Researcher: The target is an Lrp/AsnC ligand binding domain-containing protein from a Thermoplasmatota archaeon: MKWVENNMINAYMFMNVEPGCSQQTLTRMRRVNQIESVSVVSGDHDLIARVSVDDLERLHDITAEVHCIRGVMKTNTHVISKEINVGK

The starting binder is a nanobody: DVQLVESGGGLVQPGGSLRLSCAASGDISGVAAMGWYRQAPGKQRELVATIYSLGSTDYADSVKGRFTISRDNAKNTVYLQMNSLRPEDTAVYYCNARKPRGVGRALEYWGQGTLVTVSS

Folding the sequences together gives this model.
Amino acid sequence: MKWVENNMINAYMFMNVEPGCSQQTLTRMRRVNQIESVSVVSGDHDLIARVSVDDLERLHDITAEVHCIRGVMKTNTHVISKEINVGK
Amino acid sequence: DVQLVESGGGLVQPGGSLRLSCAASGDISGVAAMGWYRQAPGKQRELVATIYSLGSTDYADSVKGRFTISRDNAKNTVYLQMNSLRPEDTAVYYCNARKPRGVGRALEYWGQGTLVTVSS
């Protein structure tokens, strides 16, 4: 139903992890159904995950769960308010 | 401000079973993970199993298929069912709880430990 698809909340979760903890963090995050992808990145963060949930309470709970993975030092989650396809 | 009390340790023969309990009390709102660690004599403390607030679980490779972590939310209690015990499972088992915070590792709380001895 088209109405149900419009209720999804998409977010990026930025993470910093302890040295040597990236692989175990990725392994744990594969078990979280609402996480669509996780990228290893350069810059001020170590990982970025794309998350899709049906409400903000669930997004909060997932963020808290990820923050409690051993080796995770910081999480910062940003809700996507607008997304456009910039043609190819 | 989180108190954790373990119970259920003891002496058991190889191949036997034990169930550990960890009752949580105090300021437990916001606890997002609870789990078990163990420390054998002369070794570093190692993760055994974790259960997260949304119900998912993780296990160390050495215990997969033999140990099961579970939770009773009504009692604020986490259990570790240990089957097919081996001498190398001998250790003090510690309950752990974690709360998120803004920056830095999650806040961690520890129980006093319960001894499990597996010997023939």
């Amino acid at each position: 139903m088209k109405w149900v698809e419009n209720n999804m909340i998409n977010a990026y979760m930025f993470m910093n992890v302890e040295p040597g903890c990236s692989q175990q963090t990725l392994t744990r995050m594969r078990r979280v159904n609402q996480i669509e992808s996780v990228s290893v990145v350069s810059g001020d963060h170590d990982l970025i995950a794309r998350v899709s949930v049906d409400d903000l309470e669930r997004l909060h709970d997932i963020t808290a769960e990820v923050h409690c993975i051993r080796g995770v030092m910081k999480t910062n989650t940003h809700v996507i308010s607008k997304e456009i396809n910039v043609g190819k | 401000d989180v108190q954790l009390v373990e119970s259920g340790g003891g002496l058991v023969q190889p191949g036997g079973s034990l169930r550990l309990s960890c009752a949580a009390s105090g300021d437990i709102s916001g606890v997002a993970a609870m789990g078990w660690y163990r420390q054998a004599p002369g070794k570093q403390r190692e993760l055994v199993a974790t259960i997260y607030s949304l119900g998912s679980t993780d296990y160390a490779d050495s215990v997969k298929g033999r140990f099961t972590i579970s939770r009773d939310n009504a009692k604020n209690t986490v259990y570790l069912q240990m089957n097919s015990l081996r001498p190398e499972d001998t250790a003090v088992y510690y309950c752990n709880a974690r709360k998120p915070r803004g920056v830095g590792r999650a806040l961690e709380y520890w129980g006093q430990g319960t001894l499990v001895t597996v010997s023939s």

How does it sit?

Modeller: Numbering each chain sequentially, its CDR2 loop meets target Arg28, Arg31 and the helix carrying Glu65. CDR1 and CDR3 gather around target Cys68, with CDR3 reaching Met73 and Glu18. All structures and binding effects here are computed, not measured.

Researcher: Binder Tyr52 lies against target Arg28, Glu65 and Ile69, and Pro100 against target Ala64 and His67. How does binding shift with Tyr52 to Leu plus Pro100 to Arg?

Modeller: Predicted binding shifts downward. No reliable pose emerges; losing either the aromatic ring or proline's stiffness could be responsible.

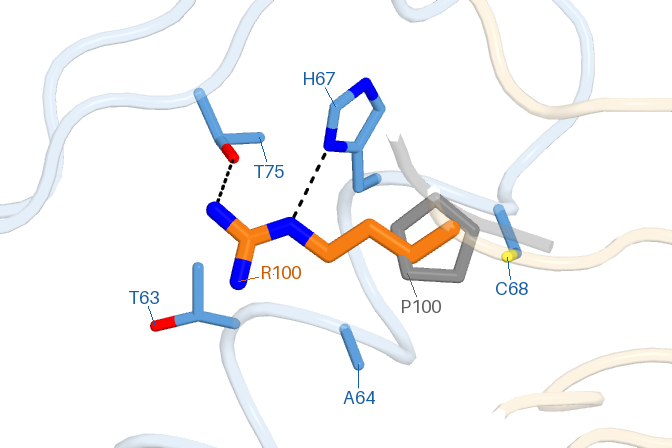
Binder Pro100 to Arg, old side chain gray and new orange, with target residues including Ala64 and His67 in blue. These views use one predicted model apiece and draw its polar contacts as dashes; the text counts only contacts that most of the models share.

Researcher: In CDR3, Arg98 hydrogen-bonds to target Cys68's backbone. Evaluate Arg98 to Lys with Pro100 to Ala: better, worse or equivalent?

Modeller: A worse binder, as modelled. Its placement is uncertain, but lysine may miss that bond, and alanine may loosen the loop.

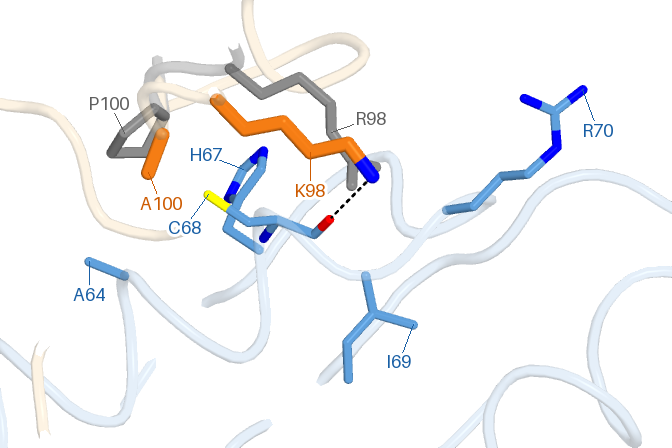
Binder Arg98 to Lys and Pro100 to Ala, near target His67 and Cys68.

Researcher: Binder Gly102 grazes target His67. Does Gly102 to Asp with Pro100 to Ile compromise binding?

Modeller: Yes, severely, in the prediction. With no dependable pose, I can only suspect that the loop's shape relies on proline, glycine or both.

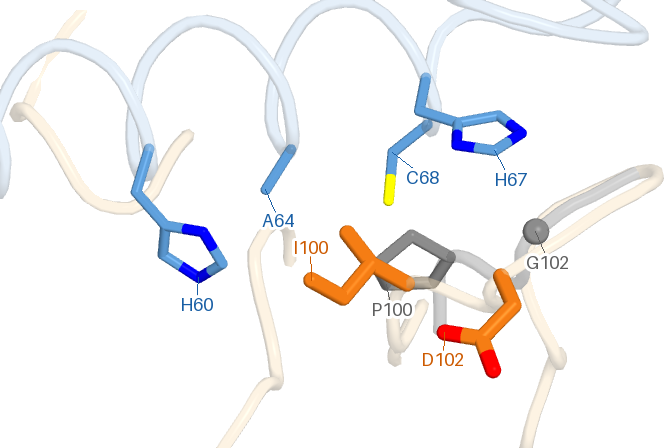
Binder Pro100 to Ile and Gly102 to Asp, near target Ala64 and His67.

Researcher: Binder Ala32 touches target Ala64 and Cys68, while Asp58 salt-bridges target Arg28 and Arg31. Is Ala32 to Gly with Asp58 to Pro stronger or weaker?

Modeller: Far weaker, by prediction. The pose is unresolved, though losing a packing methyl and a charge facing two arginines could both hurt.

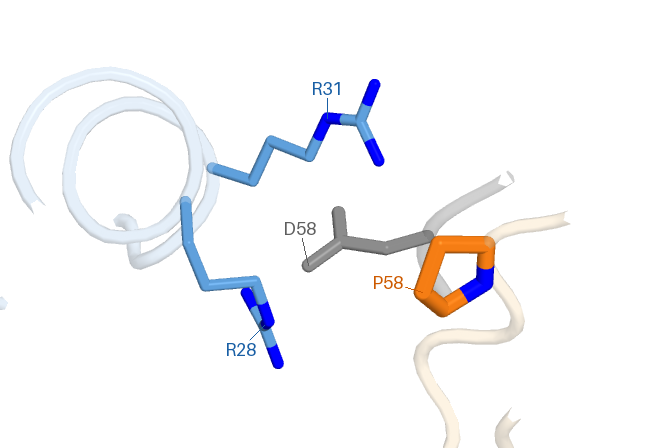
Binder Asp58 to Pro, beside target Arg28 and Arg31.

Researcher: Would Asp58 to Gln with Pro100 to Phe, replacing that same acid and proline, likely compromise the hold?

Modeller: Yes, a looser hold is expected. No clear pose results; glutamine cannot form salt bridges, and phenylalanine might crowd the target helix.

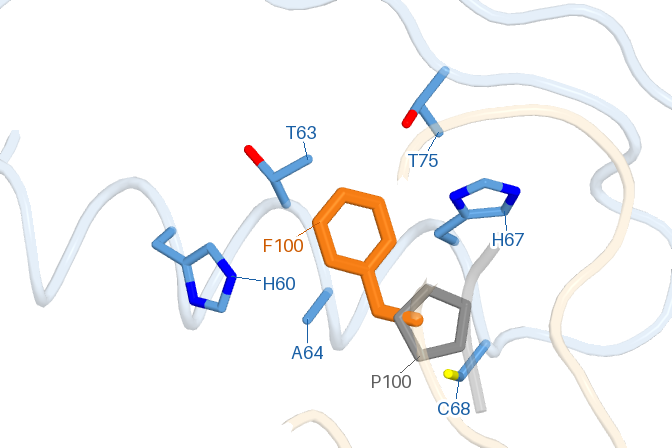
Binder Pro100 to Phe, near target Ala64, His67 and Cys68.

Researcher: Binder Thr57's backbone hydrogen-bonds to target Arg31. How does binding shift with Thr57 to Asp plus Tyr52 to Gln?

Modeller: Sharply downward in the computation, so the starting design remains the parent. The new contacts are uncertain, but losing the ring's broad packing is a plausible cause.

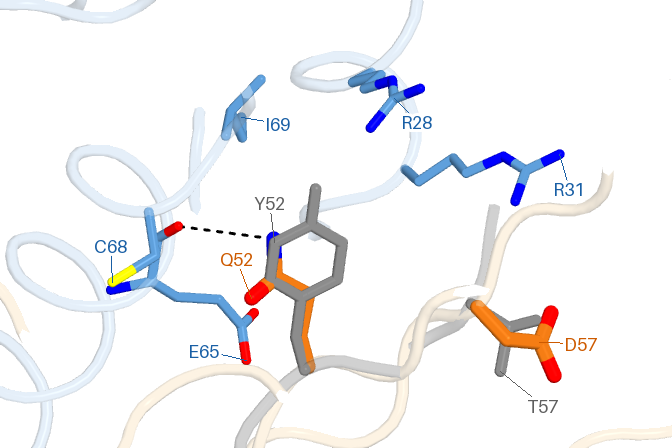
Binder Tyr52 to Gln and Thr57 to Asp, near target Arg28, Arg31 and Glu65.

Researcher: Binder Leu54 rests on target Asp61, Ile62 and Glu65. How do you rate Leu54 to Thr with Tyr52 to Trp?

Modeller: A better predicted binder, and the new parent. Trp52 keeps tyrosine's partners and adds target Cys68, while Thr54 hydrogen-bonds to target Glu65 in place of binder Ser56. The larger ring may help, but neither mutation is isolated.

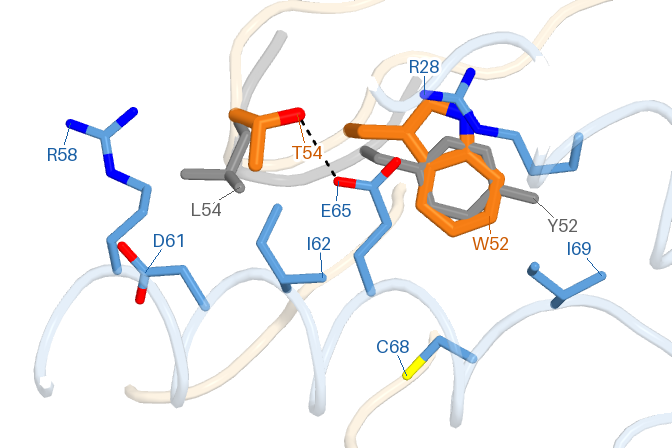
Binder Tyr52 to Trp and Leu54 to Thr, near target Asp61, Glu65 and Cys68.

Researcher: Binder Val103 has no lasting target contact. Does Val103 to Gly, with the reversal Trp52 to Tyr, compromise binding?

Modeller: No, it is predicted to roughly match the parent, which stays. Tyr52 lacks tryptophan's contact with target Ile69 but hydrogen-bonds to target Arg28, suggesting either ring can serve.

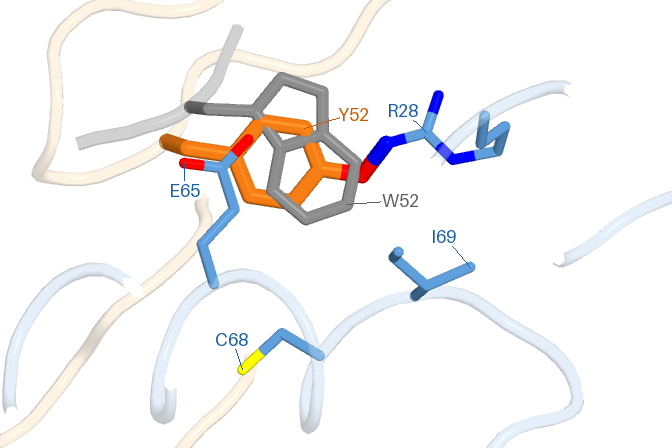
Binder Trp52 to Tyr, among target Arg28, Glu65, Cys68 and Ile69.

Researcher: At the binder's ring and acid facing target Arg28, is Trp52 to His with Asp58 to Trp stronger or weaker?

Modeller: Much weaker, as computed, with no trustworthy pose. Histidine offers less surface and tryptophan no negative charge, so both could contribute.

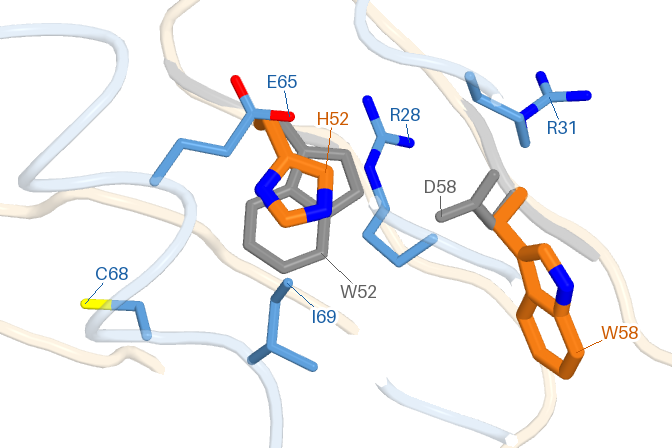
Binder Trp52 to His and Asp58 to Trp, overlaid on the parent's pose near target Arg28 and Arg31.

Researcher: Binder Gly104's backbone bonds to target His67; Arg105 salt-bridges target Glu18 and pairs backbones with target Met73. Would Gly104 to Tyr with Arg105 to Asn loosen the hold?

Modeller: Yes, a large loss is expected. Placement is unclear, but tyrosine might disfavor a backbone shape that glycine allows.

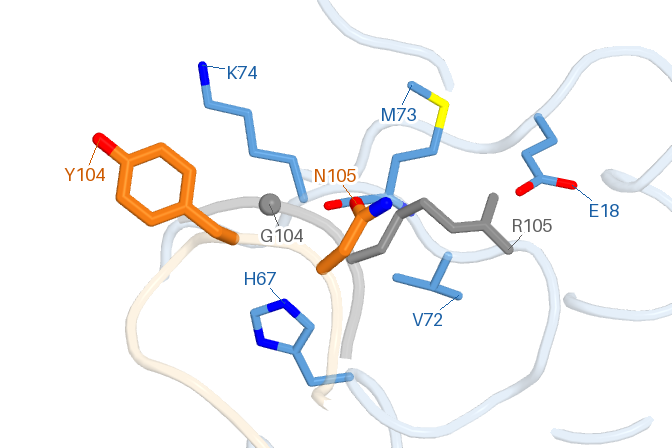
Binder Gly104 to Tyr and Arg105 to Asn, near target Glu18, His67 and Met73.

Researcher: Binder Lys99 brushes target Cys68, and Glu108 salt-bridges target Arg70. How does binding shift with Lys99 to Phe plus Glu108 to Thr?

Modeller: Modelled binding falls steeply. No pose is convincing, though removing the acid opposite that arginine may be part of the cost.

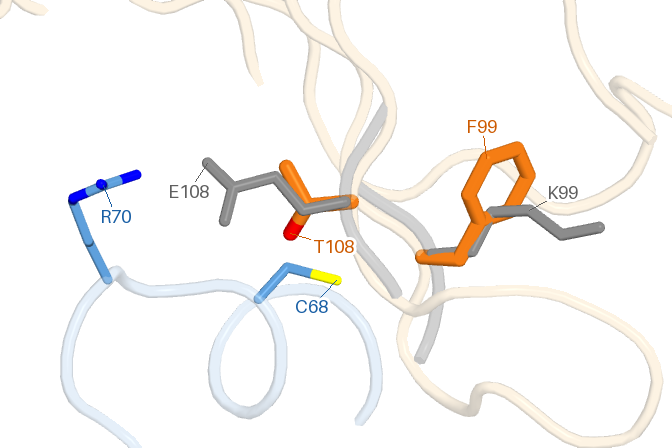
Binder Lys99 to Phe and Glu108 to Thr, overlaid on the parent's pose near target Cys68 and Arg70.

Researcher: Binder Thr54 bonds to target Glu65. Evaluate Thr54 to Leu with Glu108 to Asp, which shortens that bridging acid.

Modeller: A far better binder by prediction; both carry forward. Leu54 covers target Arg58, Asp61, Ile62 and Glu65, and the backbones of binder Ser53 and Leu54 bond to that glutamate. Asp108 keeps the bridge to target Arg70, which gains a hydrogen bond from framework Tyr37. Broader packing and a better-held arginine may share the credit.

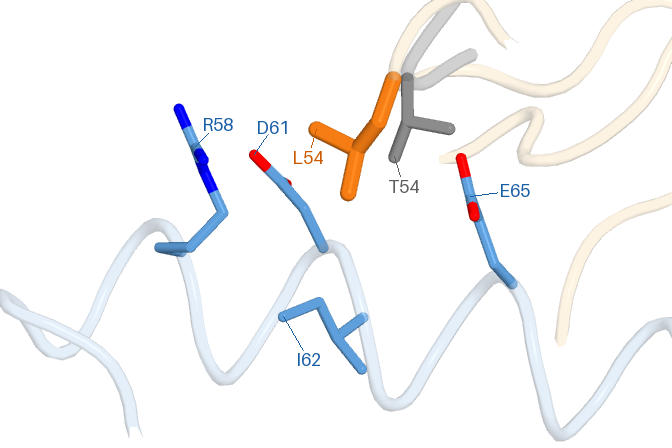
Binder Thr54 to Leu, against target Arg58, Asp61, Ile62 and Glu65.

Researcher: Binder Arg105 still engages target Glu18 and Met73, while Leu107 has no regular partner. Does Arg105 to Pro with Leu107 to Ile compromise binding?

Modeller: No, it is a predicted improvement and becomes the parent. Pro105 rests on target Met73 without the salt bridge or backbone bond, and Ile107 remains unengaged. The contacts don't explain the gain; perhaps proline steadies the loop.

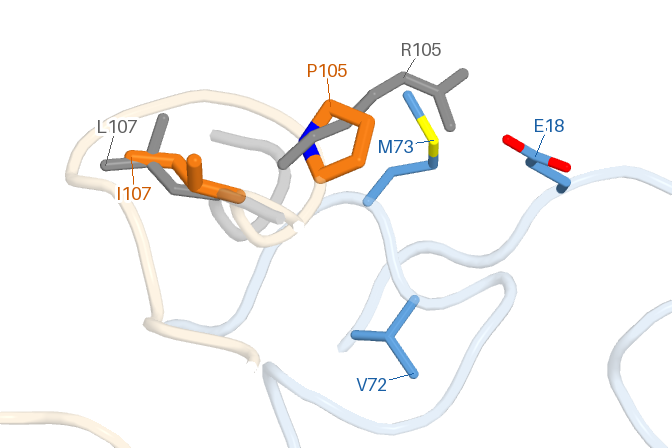
Binder Arg105 to Pro and Leu107 to Ile, near target Glu18, Val72 and Met73.

Researcher: Binder Ser53 bonds to target Glu65 through both backbone and hydroxyl. Is Ser53 to Thr with Pro105 to Thr stronger or weaker?

Modeller: Far weaker, as modelled. Thr53 keeps the backbone bond but loses the hydroxyl's, and Thr105 trades packing against target Met73 for a backbone bond to target His67. Either loss could matter.

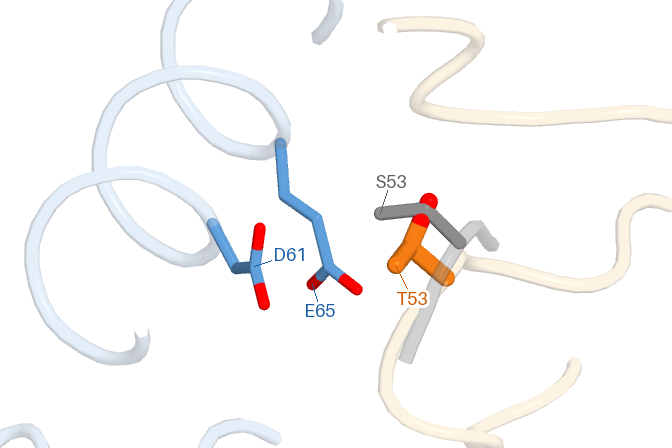
Binder Ser53 to Thr, beside target Asp61 and Glu65.

Researcher: Binder Asp58 still bridges two arginines, and Arg98 touches target Cys68 and Arg70. Would Asp58 to Thr with Arg98 to Lys compromise the hold?

Modeller: Yes, heavily, the prediction says. Thr58 touches target Arg28 without either salt bridge, and Lys98 touches target Cys68 without the hydrogen bond. Binder Tyr37 and Thr57 lose their bonds too, suggesting a wider loosening.

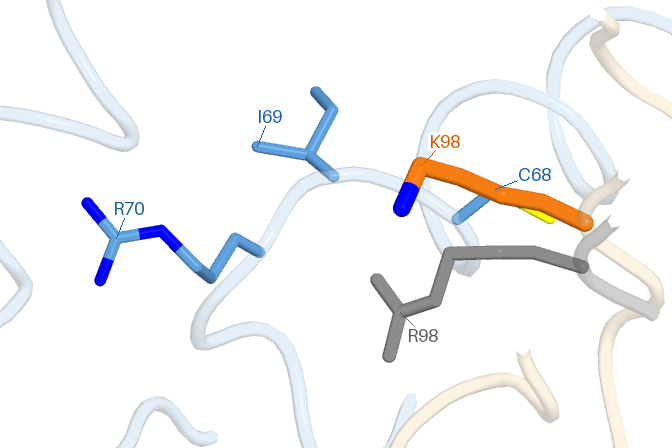
Binder Arg98 to Lys, beside target Cys68, Ile69 and Arg70.

Researcher: With binder Ser53 bonded to target Glu65 and Lys99 skimming target Cys68, how does Ser53 to Asn plus Lys99 to Tyr shift binding?

Modeller: Far downward, as computed. Asn53 disengages, binder Leu54 loses its backbone bond to target Glu65, and Tyr99 still only skims the target. Asparagine probably fits serine's niche poorly, though tyrosine may contribute.

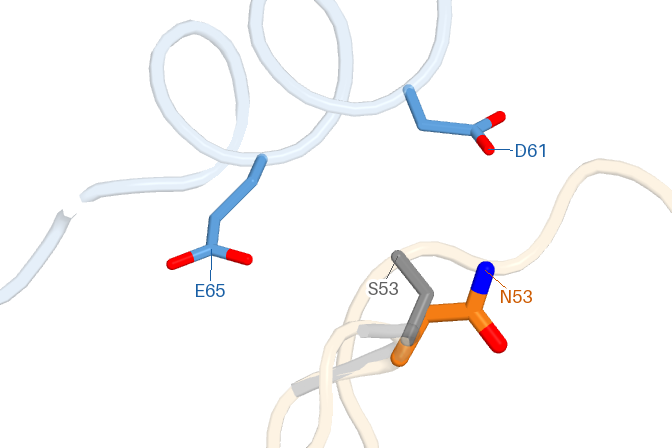
Binder Ser53 to Asn, near target Asp61 and Glu65.

Researcher: Which design is best overall?

Modeller: The one carrying Tyr52 to Trp, Arg105 to Pro, Leu107 to Ile and Glu108 to Asp, predicted to bind far better than the start, with a confidently modelled interface: DVQLVESGGGLVQPGGSLRLSCAASGDISGVAAMGWYRQAPGKQRELVATIWSLGSTDYADSVKGRFTISRDNAKNTVYLQMNSLRPEDTAVYYCNARKPRGVGPAIDYWGQGTLVTVSS

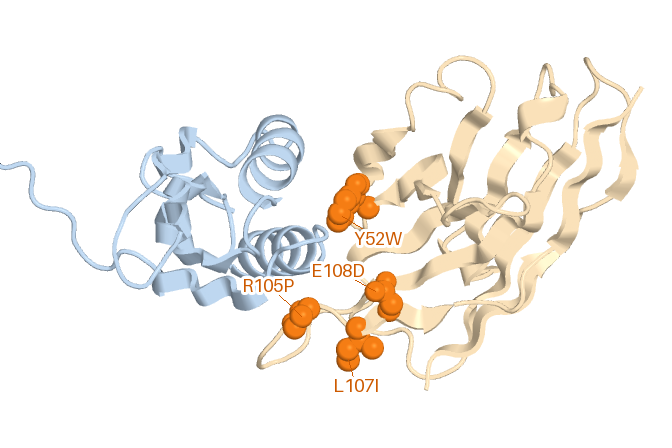
The final complex, target pale blue and binder pale orange, with side chains that differ from the start as orange spheres.

Researcher: What does this target want from a binder?

Modeller: The predictions favor acids facing its arginines: binder Asp58 for target Arg28 and Arg31, and binder Asp108 for target Arg70. Around target Glu65, they favor a CDR2 with a large aromatic at 52, a small hydrogen-bonding serine at 53 and a nonpolar leucine at 54. In CDR3, they favor Arg98 bonding to target Cys68's backbone, with Pro100, Gly104 and Pro105 probably shaping the loop.

The mutations came in pairs, so individual roles remain inferences. Still, the predictions argue against neutralizing those acids, shrinking the ring below tyrosine's size, enlarging Ser53, swapping Arg98 for lysine or replacing those loop-shaping residues.